# Side-chain changes in a nanobody against a CBF/NF-Y histone domain protein

The starting design is a 117-residue nanobody that sits against a largely helical surface of its target, a transcription factor CBF/NF-Y/archaeal histone domain-containing protein from Opisthokonta. All structures and binding outcomes here are computed, so experiments might show something different.

Target sequence: MYHDNSPSPRNPSNIQEREMIPIKLTDRLLPIANISKIMKKPIPPSAKISKDAKEIMQKAGSEFIAIVTCVAKEICASENRKTIVGEDLIRAMESLGMPQYADLTRKYFVKYKEGLQHPRNRRN

Starting nanobody: QVQLQESGGGLVQAGGSLRLSCAASGSTDSILFMGWYRQAPGKQRELVAVIGRLFIAYADSVKGRFTISRDNAKNTVYLQMDSLRPEDTAVYYCNALVSSGGAERYWGQGTQVTVSS

Predicted starting complex, target first:
Amino acid sequence: MYHDNSPSPRNPSNIQEREMIPIKLTDRLLPIANISKIMKKPIPPSAKISKDAKEIMQKAGSEFIAIVTCVAKEICASENRKTIVGEDLIRAMESLGMPQYADLTRKYFVKYKEGLQHPRNRRN
Amino acid sequence: QVQLQESGGGLVQAGGSLRLSCAASGSTDSILFMGWYRQAPGKQRELVAVIGRLFIAYADSVKGRFTISRDNAKNTVYLQMDSLRPEDTAVYYCNALVSSGGAERYWGQGTQVTVSS
């Protein structure tokens, strides 16, 4: 027996990997540099964004993604599927009381899918 | 390891109010967000409300009638339910998503809410 880790038959989501390090809260955050790049797009190049502003947006954005994904996972599981698709995320936003945001996201998703069927060279 | 204990369910007339409580214990520092789901007889469990550190959201069917809140000192989440309707009748489950291992969700045992006409 290679593993000292006993299986957990009562909780299948409780993985047998005894050496798995719990995911730290910082491990679930979007990289601050990527958040900063997004935040800088709508402001003049001479404007600055404070460290605290970047951190709050990082945490808020990361939490939003986690919540929407968790809800989308429930939708996916209820349909006996293992892979979350974009429609699951949009439906999750509807379930979370954001139907206007979900509608806008759906319109984008339709255009995005049309672009995949008519591939465009995005290289410059 | 998080344990959730719900309380506050009961029987109430339409138009009435109830307040549900969910006390969390154990490794509560690992909780990413908490929420309430409900399941009516013969229906799928559905999201009611969710609260994180920076985010609160509600299902459209309860917006304006239900308010989720948290007392961090007590590690307790509340669901204030006002203007209750018979269609709100369900078992209400508290839920917590915990940071270790991704899919580690903890559920309470549920509390029955019955709204009579």
């Amino acid at each position: 027996m290679y593993h000292d880790n006993s299986p957990s038959p009562r909780n299948p989501s409780n993985i047998q990997e005894r050496e798995m390090i719990p995911i730290k809260l910082t491990d679930r955050l979007l990289p601050i540099a990527n958040i900063s790049k997004i935040m800088k797009k709508p402001i003049p190049p001479s404007a600055k964004i404070s460290k605290d502003a970047k951190e709050i947006m990082q945490k808020a954005g990361s939490e939003f993604i986690a919540i929407v994904t968790c809800v989308a996972k429930e939708i996916c599981a209820s349909e006996n599927r293992k892979t979350i698709v974009g429609e699951d995320l949009i439906r999750a936003m509807e379930s979370l009381g954001m139907p206007q945001y979900a509608d806008l996201t759906r319109k984008y998703f339709v255009k995005y899918k049309e672009g995949l069927q008519h591939p465009r060279n995005r290289r410059n | 390891q998080v344990q959730l204990q719900e309380s506050g369910g009961g029987l109430v007339q339409a138009g009435g109010s109830l307040r549900l409580s969910c006390a969390a214990s154990g490794s509560t520092d690992s909780i990413l967000f908490m929420g309430w789901y409900r399941q009516a007889p013969g229906k799928q469990r559905e999201l009611v409300a969710v609260i994180g550190r920076l985010f609160i959201a509600y299902a459209d069917s309860v917006k304006g009638r239900f308010t989720i809140s948290r007392d961090n000192a007590k590690n307790t989440v509340y669901l204030q339910m006002d203007s209750l309707r018979p269609e709100d009748t369900a078992v209400y489950y508290c839920n917590a998503l915990v940071s270790s291992g991704g899919a580690e969700r903890y559920w309470g045992q549920g509390t029955q809410v019955t709204v009579s006409s």

Numbering runs sequentially along each chain and follows no antibody scheme. In the binder's CDR2, Arg53, Leu54 and Phe55 make backbone hydrogen bonds to target Glu63. Binder Phe33, Val50 and Phe55 gather around target Ile67, while binder Leu47 and Ala57 rest on target Leu96. Further out, binder Tyr58 and Lys63 hold the backbone of target Gly97, binder Asp60 meets target Pro99, and binder Arg105 pairs with target Glu74. This design is the current lead as the trials begin.

## Trial 1: Proline in place of Leu32

Binder Leu32, in CDR1, only grazes target Glu63. With proline in its place, the predicted effect on binding is impairment. The variant cannot be placed reliably on the target. Since leucine contributes little contact, the cost may come from proline constraining the loop backbone.

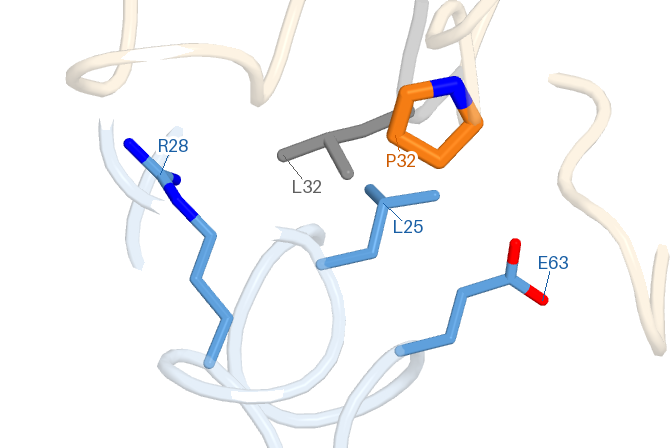
Proline in place of Leu32, laid onto the earlier pose, with the old side chain gray, the new one orange and target Leu25, Arg28 and Glu63 blue. Only one of the repeated predictions is pictured each time, with dashes for its possible hydrogen bonds; a bond that most other predictions lack is treated as absent in the text.

## Trial 2: Histidine in place of Phe33, proline in place of Gly102

Binder Phe33 lies against target Ala66, Ile67 and Cys70, and Gly102 in CDR3 brushes target Arg28. The histidine and proline variant looks like a worse binder than the current lead in the prediction. No dependable pose emerges. Polar histidine may suit this nonpolar patch poorly, although proline could also distort CDR3.

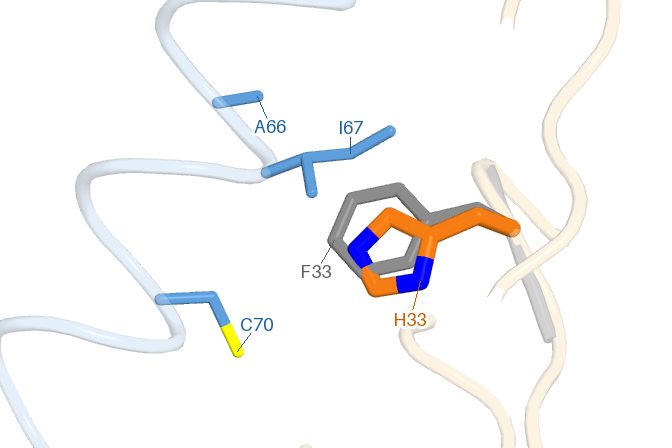
Histidine in place of Phe33, overlaid on the earlier pose beside target Ala66, Ile67 and Cys70.

## Trial 3: Lysine in place of Tyr58, asparagine in place of Ser100

Binder Tyr58 shares a backbone-to-backbone hydrogen bond with target Gly97, while Ser100 has no lasting contact. In computed binding, the lysine and asparagine variant is impaired. Its placement is uncertain, and the contacts do not explain the loss, because lysine could make the same backbone bond.

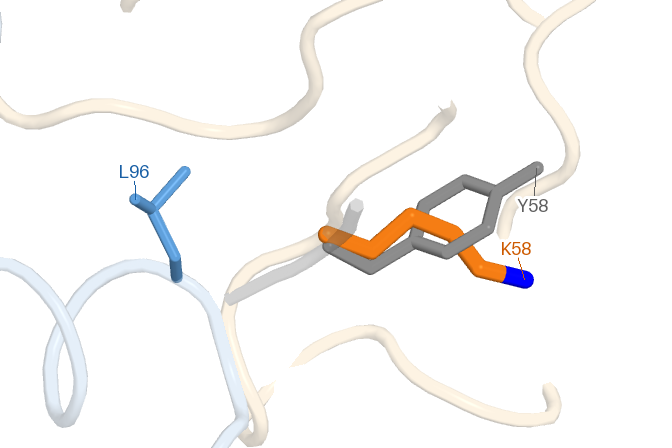
Lysine in place of Tyr58, overlaid on the earlier pose near target Leu96.

## Trial 4: Serine in place of Leu54, threonine in place of Ser100

Binder Leu54 covers target Ile56, Lys59 and Ala60 and bonds to Glu63 through its backbone, whereas binder Ser100 has no regular partner. Serine and threonine at these positions are expected to leave the nanobody binding less tightly. The variant has no well-defined pose. Small, polar serine plausibly gives up leucine's hydrophobic contact, but the two changes are not separated.

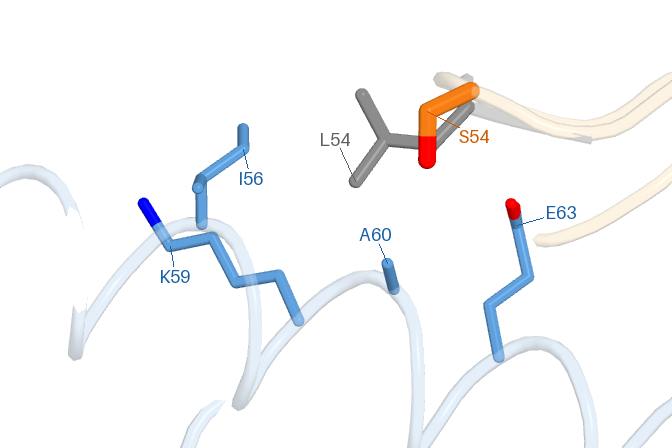
Serine in place of Leu54, set on the earlier pose with target Ile56, Lys59, Ala60 and Glu63.

## Trial 5: Glutamate in place of Phe33

Glutamate replaces the binder ring that covers target Ala66, Ile67 and Cys70. What follows is weaker predicted binding. No reliable arrangement is found, probably because burying a carboxylate against these nonpolar residues strips it of water without offering a counter-charge.

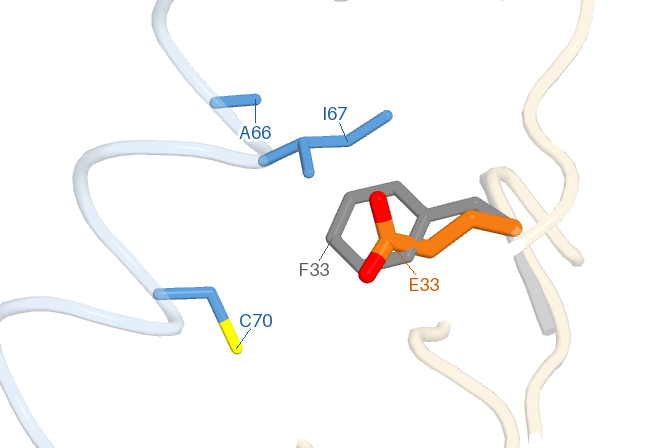
Glutamate in place of Phe33, set on the earlier pose with target Ala66, Ile67 and Cys70.

## Trial 6: Tyrosine in place of Phe33, lysine in place of Gly52

Tyrosine adds a hydroxyl to the same ring over target Ala66, Ile67 and Cys70, and lysine replaces a binder glycine that skims target Glu63. The variant is modelled as a worse binder than the current lead. Its contacts are unresolved. The hydroxyl may be awkward to bury, or lysine may crowd the place where CDR2 meets the helix.

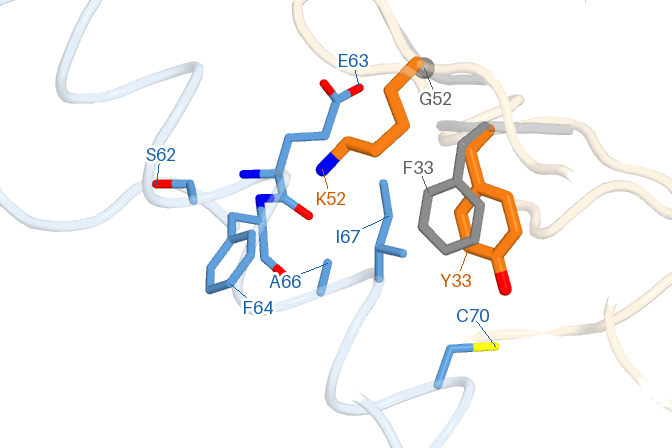
Tyrosine in place of Phe33 and lysine in place of Gly52, laid onto the earlier pose near target Glu63, Ala66, Ile67 and Cys70.

## Trial 7: Tyrosine in place of Ala59

Binder Ala59 makes faint contact with target Ser95 and Gly97. Predicted binding is impaired in the tyrosine variant. It settles into no clear pose, perhaps because a large ring does not fit so near the target loop.

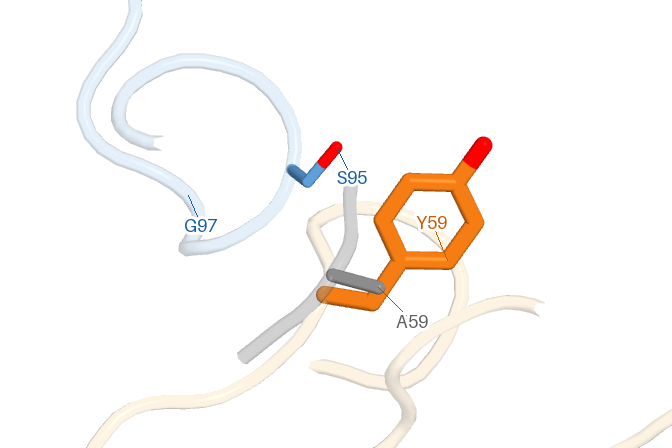
Tyrosine in place of Ala59, with target Ser95 and Gly97.

## Trial 8: Aspartate in place of Arg105

Binder Arg105, in CDR3, lies along target Glu74 and forms a salt bridge with it. Aspartate here is expected to loosen binding, and the starting design remains the current lead. No trustworthy pose results. A likely cause is repulsion between the new negative charge and target Glu74.

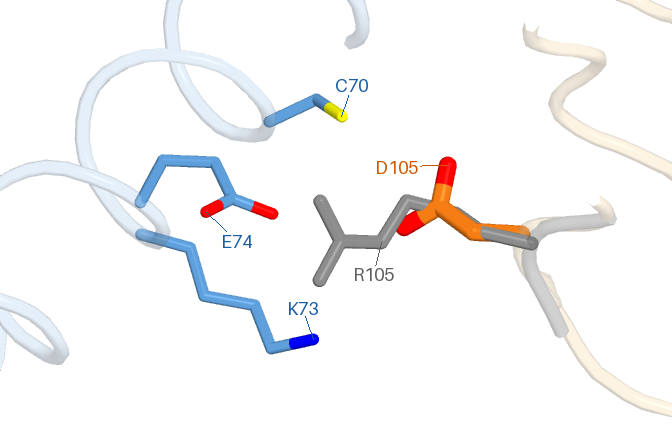
Aspartate in place of Arg105, overlaid on the earlier pose with target Cys70, Lys73 and Glu74.

## Trial 9: Leucine in place of Phe55, glutamine in place of Arg105

Binder Phe55 presses against target Glu63, Phe64 and Ile67, and binder Arg105 supplies the salt bridge to target Glu74. With leucine and glutamine in their places, the predicted effect is enhanced binding, and this variant becomes the current lead.

The pose shifts, with Leu55 keeping the same neighbours and the backbone bond to target Glu63. Gln105 now meets target Cys70, while binder Tyr37 and Trp107 gain contact with target Glu74. The salt bridge is evidently dispensable in this setting. The smaller side chains may let the framework settle closer, but neither change can be credited alone.

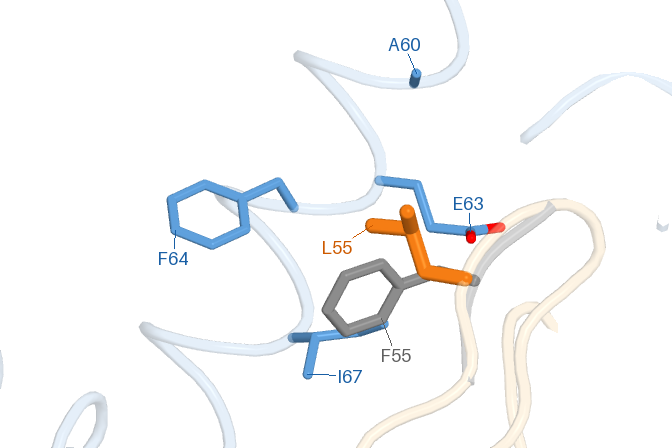
Leucine in place of Phe55, with the old binder laid onto the new pose beside target Ala60, Glu63, Phe64 and Ile67.

## Trial 10: Alanine in place of Leu55, isoleucine in place of Leu97

Binder Leu55 sits among target Glu63, Phe64 and Ile67, and binder Leu97 just reaches target Cys70. The alanine and isoleucine variant is predicted to be a far worse binder than the current lead. Its position on the target is uncertain. Alanine probably leaves a gap in the hydrophobic centre of the interface, though isoleucine's different branching may contribute.

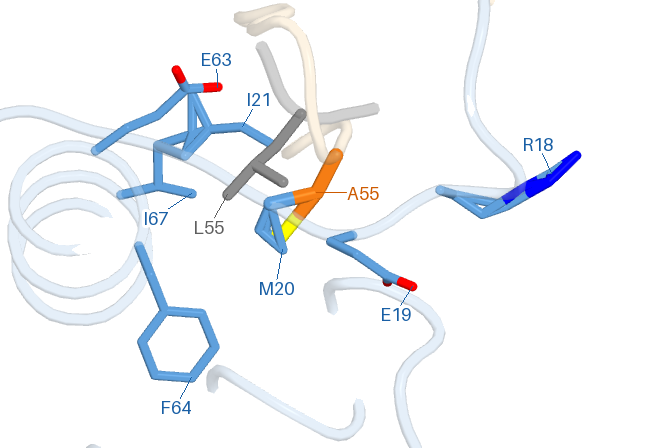
Alanine in place of Leu55, with target residues including Met20, Ile21, Glu63, Phe64 and Ile67.

## Trial 11: Serine in place of Leu32, methionine in place of Leu54

Binder Leu32 lightly contacts target Leu25 and Glu63, and Leu54 covers target Ile56, Lys59 and Ala60. In computed binding, the serine and methionine variant is essentially unchanged, so neither change is kept. Despite a shifted pose, Met54 retains leucine's partners and backbone bond, while Ser32 grazes target Asp27. Methionine seems an adequate hydrophobic substitute.

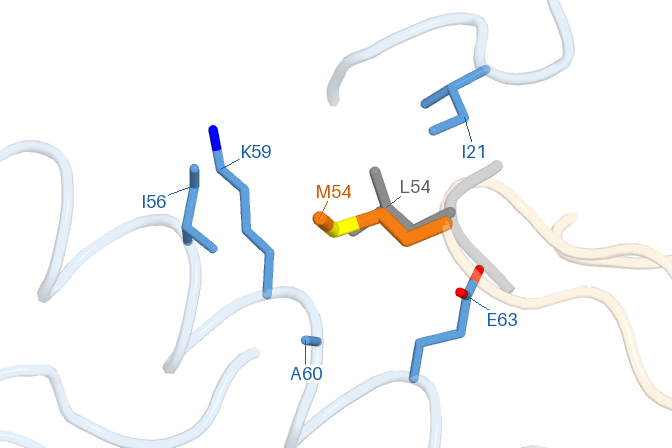
Methionine in place of Leu54, with the old binder set on the new pose near target Ile56, Lys59, Ala60 and Glu63.

## Trial 12: Isoleucine in place of both Thr28 and Leu54

Binder Thr28, in CDR1, has no consistent target contact, while Leu54 rests on target Ile56, Lys59 and Ala60. The two isoleucines are expected to leave the nanobody binding more tightly, and both pass into the current lead.

Ile28 likewise finds no regular partner. In the adjusted pose, Ile54 keeps target Lys59, Ala60 and the bond to Glu63 but loses Ile56, and binder Gln105 leaves target Cys70. These contacts do not explain the gain. An effect on loop shape from either change is possible.

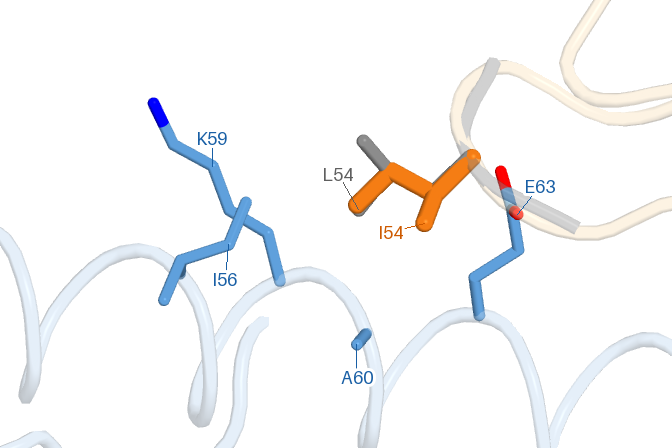
Isoleucine in place of Leu54, with the old binder set on the new pose near target Ile56, Lys59, Ala60 and Glu63.

## Trial 13: Histidine in place of Ser99, methionine in place of Glu104

In the binder's CDR3, Ser99 skims target Lys24 and Leu25, and Glu104 makes no sustained contact. Changing them to histidine and methionine has no net effect on predicted binding, and the current lead stands. His99 only brushes target Ile23, Met104 stays unengaged, and the pose moves, costing binder Gln105 a hydrogen bond it has with target Glu74 in the current lead. Both changed positions appear peripheral.

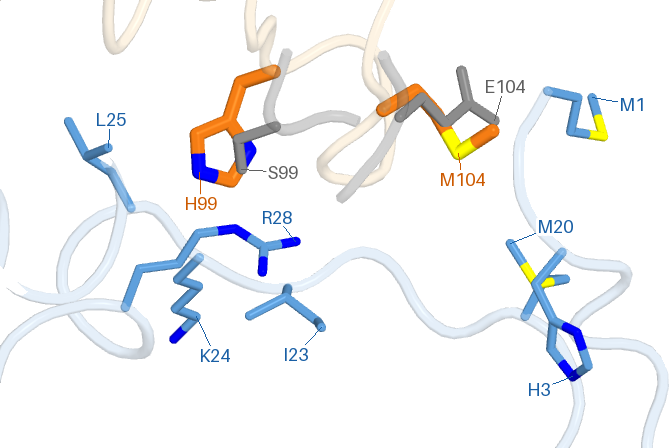
Histidine in place of Ser99 and methionine in place of Glu104, with target residues including Ile23, Lys24 and Leu25.

## Trial 14: Phenylalanine in place of Leu32

In the current lead, binder Leu32 leans on target Leu25. The phenylalanine variant is modelled as neither a better nor a worse binder and is not retained. Its ring reaches target Arg28 as well as Leu25, but binder Gln105 loses its hydrogen bond to target Glu74 as the pose shifts. The gain and loss may cancel.

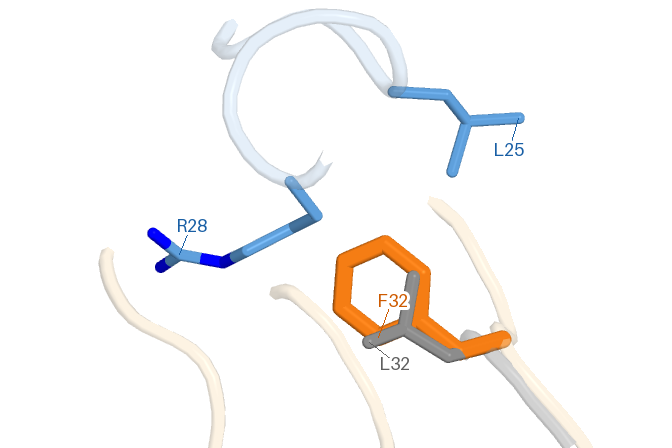
Phenylalanine in place of Leu32, with the old binder laid onto the new pose beside target Leu25 and Arg28.

## Trial 15: Glutamate in place of Phe33

Binder Phe33 still covers target Ala66, Ile67 and Cys70 in the current lead. Predicted binding is severely impaired in the glutamate variant. As in trial 5, no dependable pose emerges, which suggests that this patch needs a nonpolar partner even after the changes elsewhere.

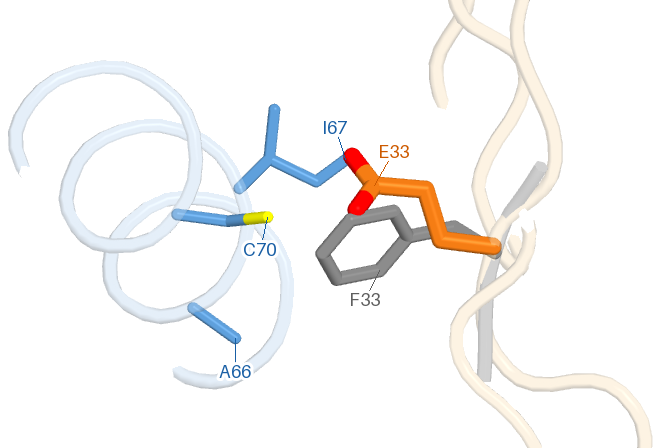
Glutamate in place of Phe33, overlaid on the earlier pose with target Ala66, Ile67 and Cys70.

## Trial 16: Arginine in place of Gly102

Binder Gly102 now makes only a glancing contact with target Ile23. Arginine is expected to leave the nanobody binding about as tightly, and it is not carried forward. The new side chain finds no stable partner and may face solvent. The pose moves so that binder Gln105 regains target Cys70 while binder Leu32 loses target Leu25.

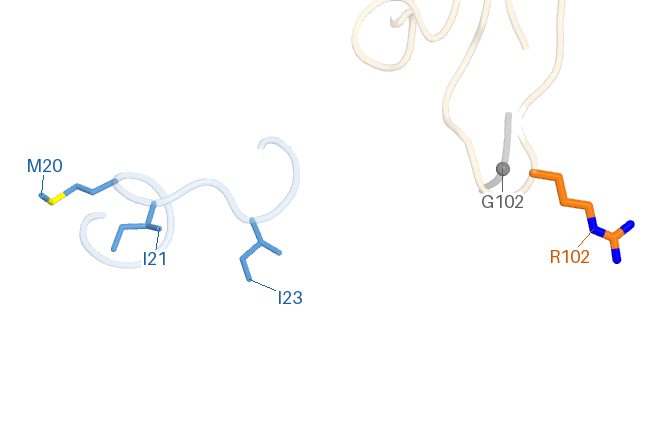
Arginine in place of Gly102, with target Met20, Ile21 and Ile23.

## Trial 17: Phenylalanine in place of Ala57

Binder Ala57, in CDR2, contacts only target Leu96. With phenylalanine in its place, predicted binding is enhanced, and the variant becomes the current lead.

The ring reaches target Phe64, Ile67, Leu96 and Met98. As the pose adjusts, binder Val50 gains target Leu96 and binder Gln105 gains target Cys70, while binder Leu55 gives up target Ile67. Phenylalanine likely fills a hydrophobic hollow that alanine's methyl group leaves mostly empty.

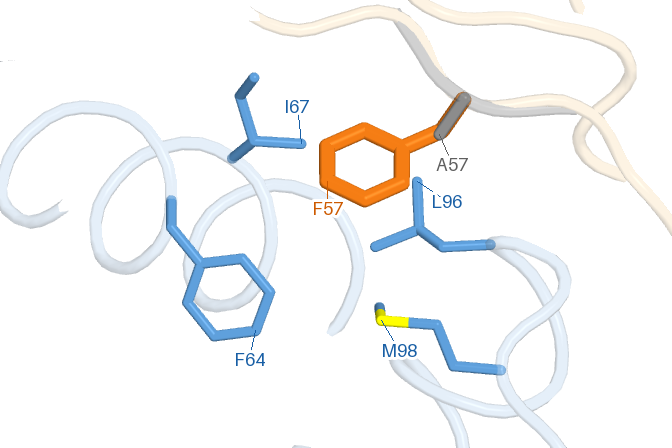
Phenylalanine in place of Ala57, with the old binder laid onto the new pose among target Phe64, Ile67, Leu96 and Met98.

## The design with Ile28, Ile54, Leu55, Phe57 and Gln105

The best design overall comes from trial 17 and includes the changes from trials 9 and 12. It is predicted to bind far better than the starting design, with moderate confidence in the modelled interface.

Final nanobody: QVQLQESGGGLVQAGGSLRLSCAASGSIDSILFMGWYRQAPGKQRELVAVIGRILIFYADSVKGRFTISRDNAKNTVYLQMDSLRPEDTAVYYCNALVSSGGAEQYWGQGTQVTVSS

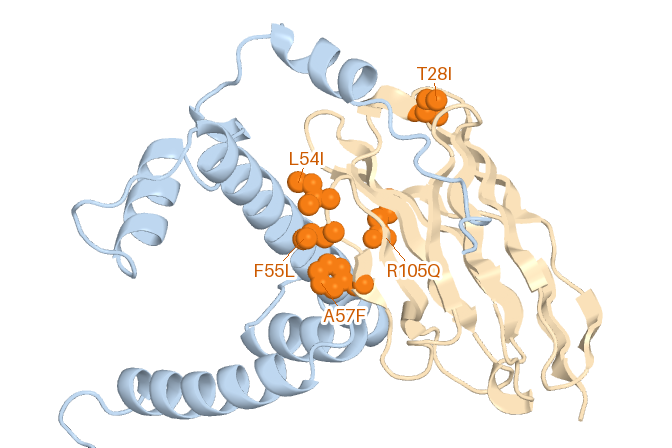
The whole final complex, with the target pale blue, the binder pale orange and the side chains that differ from the start as orange spheres.

## What this target wants from a binder

The predictions favor hydrophobic cover for the surface around target Phe64, Ile67 and Leu96. The clearest evidence comes from single changes at two binder positions: phenylalanine is preferred to glutamate at 33, over target Ala66, Ile67 and Cys70, and to alanine at 57, where it reaches across to target Leu96 and Met98. Binder Leu47 and Val50 add to this cover.

In CDR2, the backbone of residues 53 to 55 bonds to target Glu63 in both the starting and final designs. Medium-sized nonpolar side chains are favored here, with isoleucine at 54 and leucine at 55 in the best design, although that evidence comes from paired changes. Near target Cys70, Lys73 and Glu74, a neutral glutamine at binder position 105 is well accommodated, with binder Trp107 alongside.

The predictions argue against acidic residues at binder positions 33 and 105, proline at 32 and tyrosine at 59. Less certainly, they disfavor polar rings at 33 and small side chains at 54 or 55. Larger side chains at the peripheral positions 32, 99, 102 and 104 bring no computed gain in the variants tried, so added bulk is favored where it has a nonpolar space to fill, as at position 57.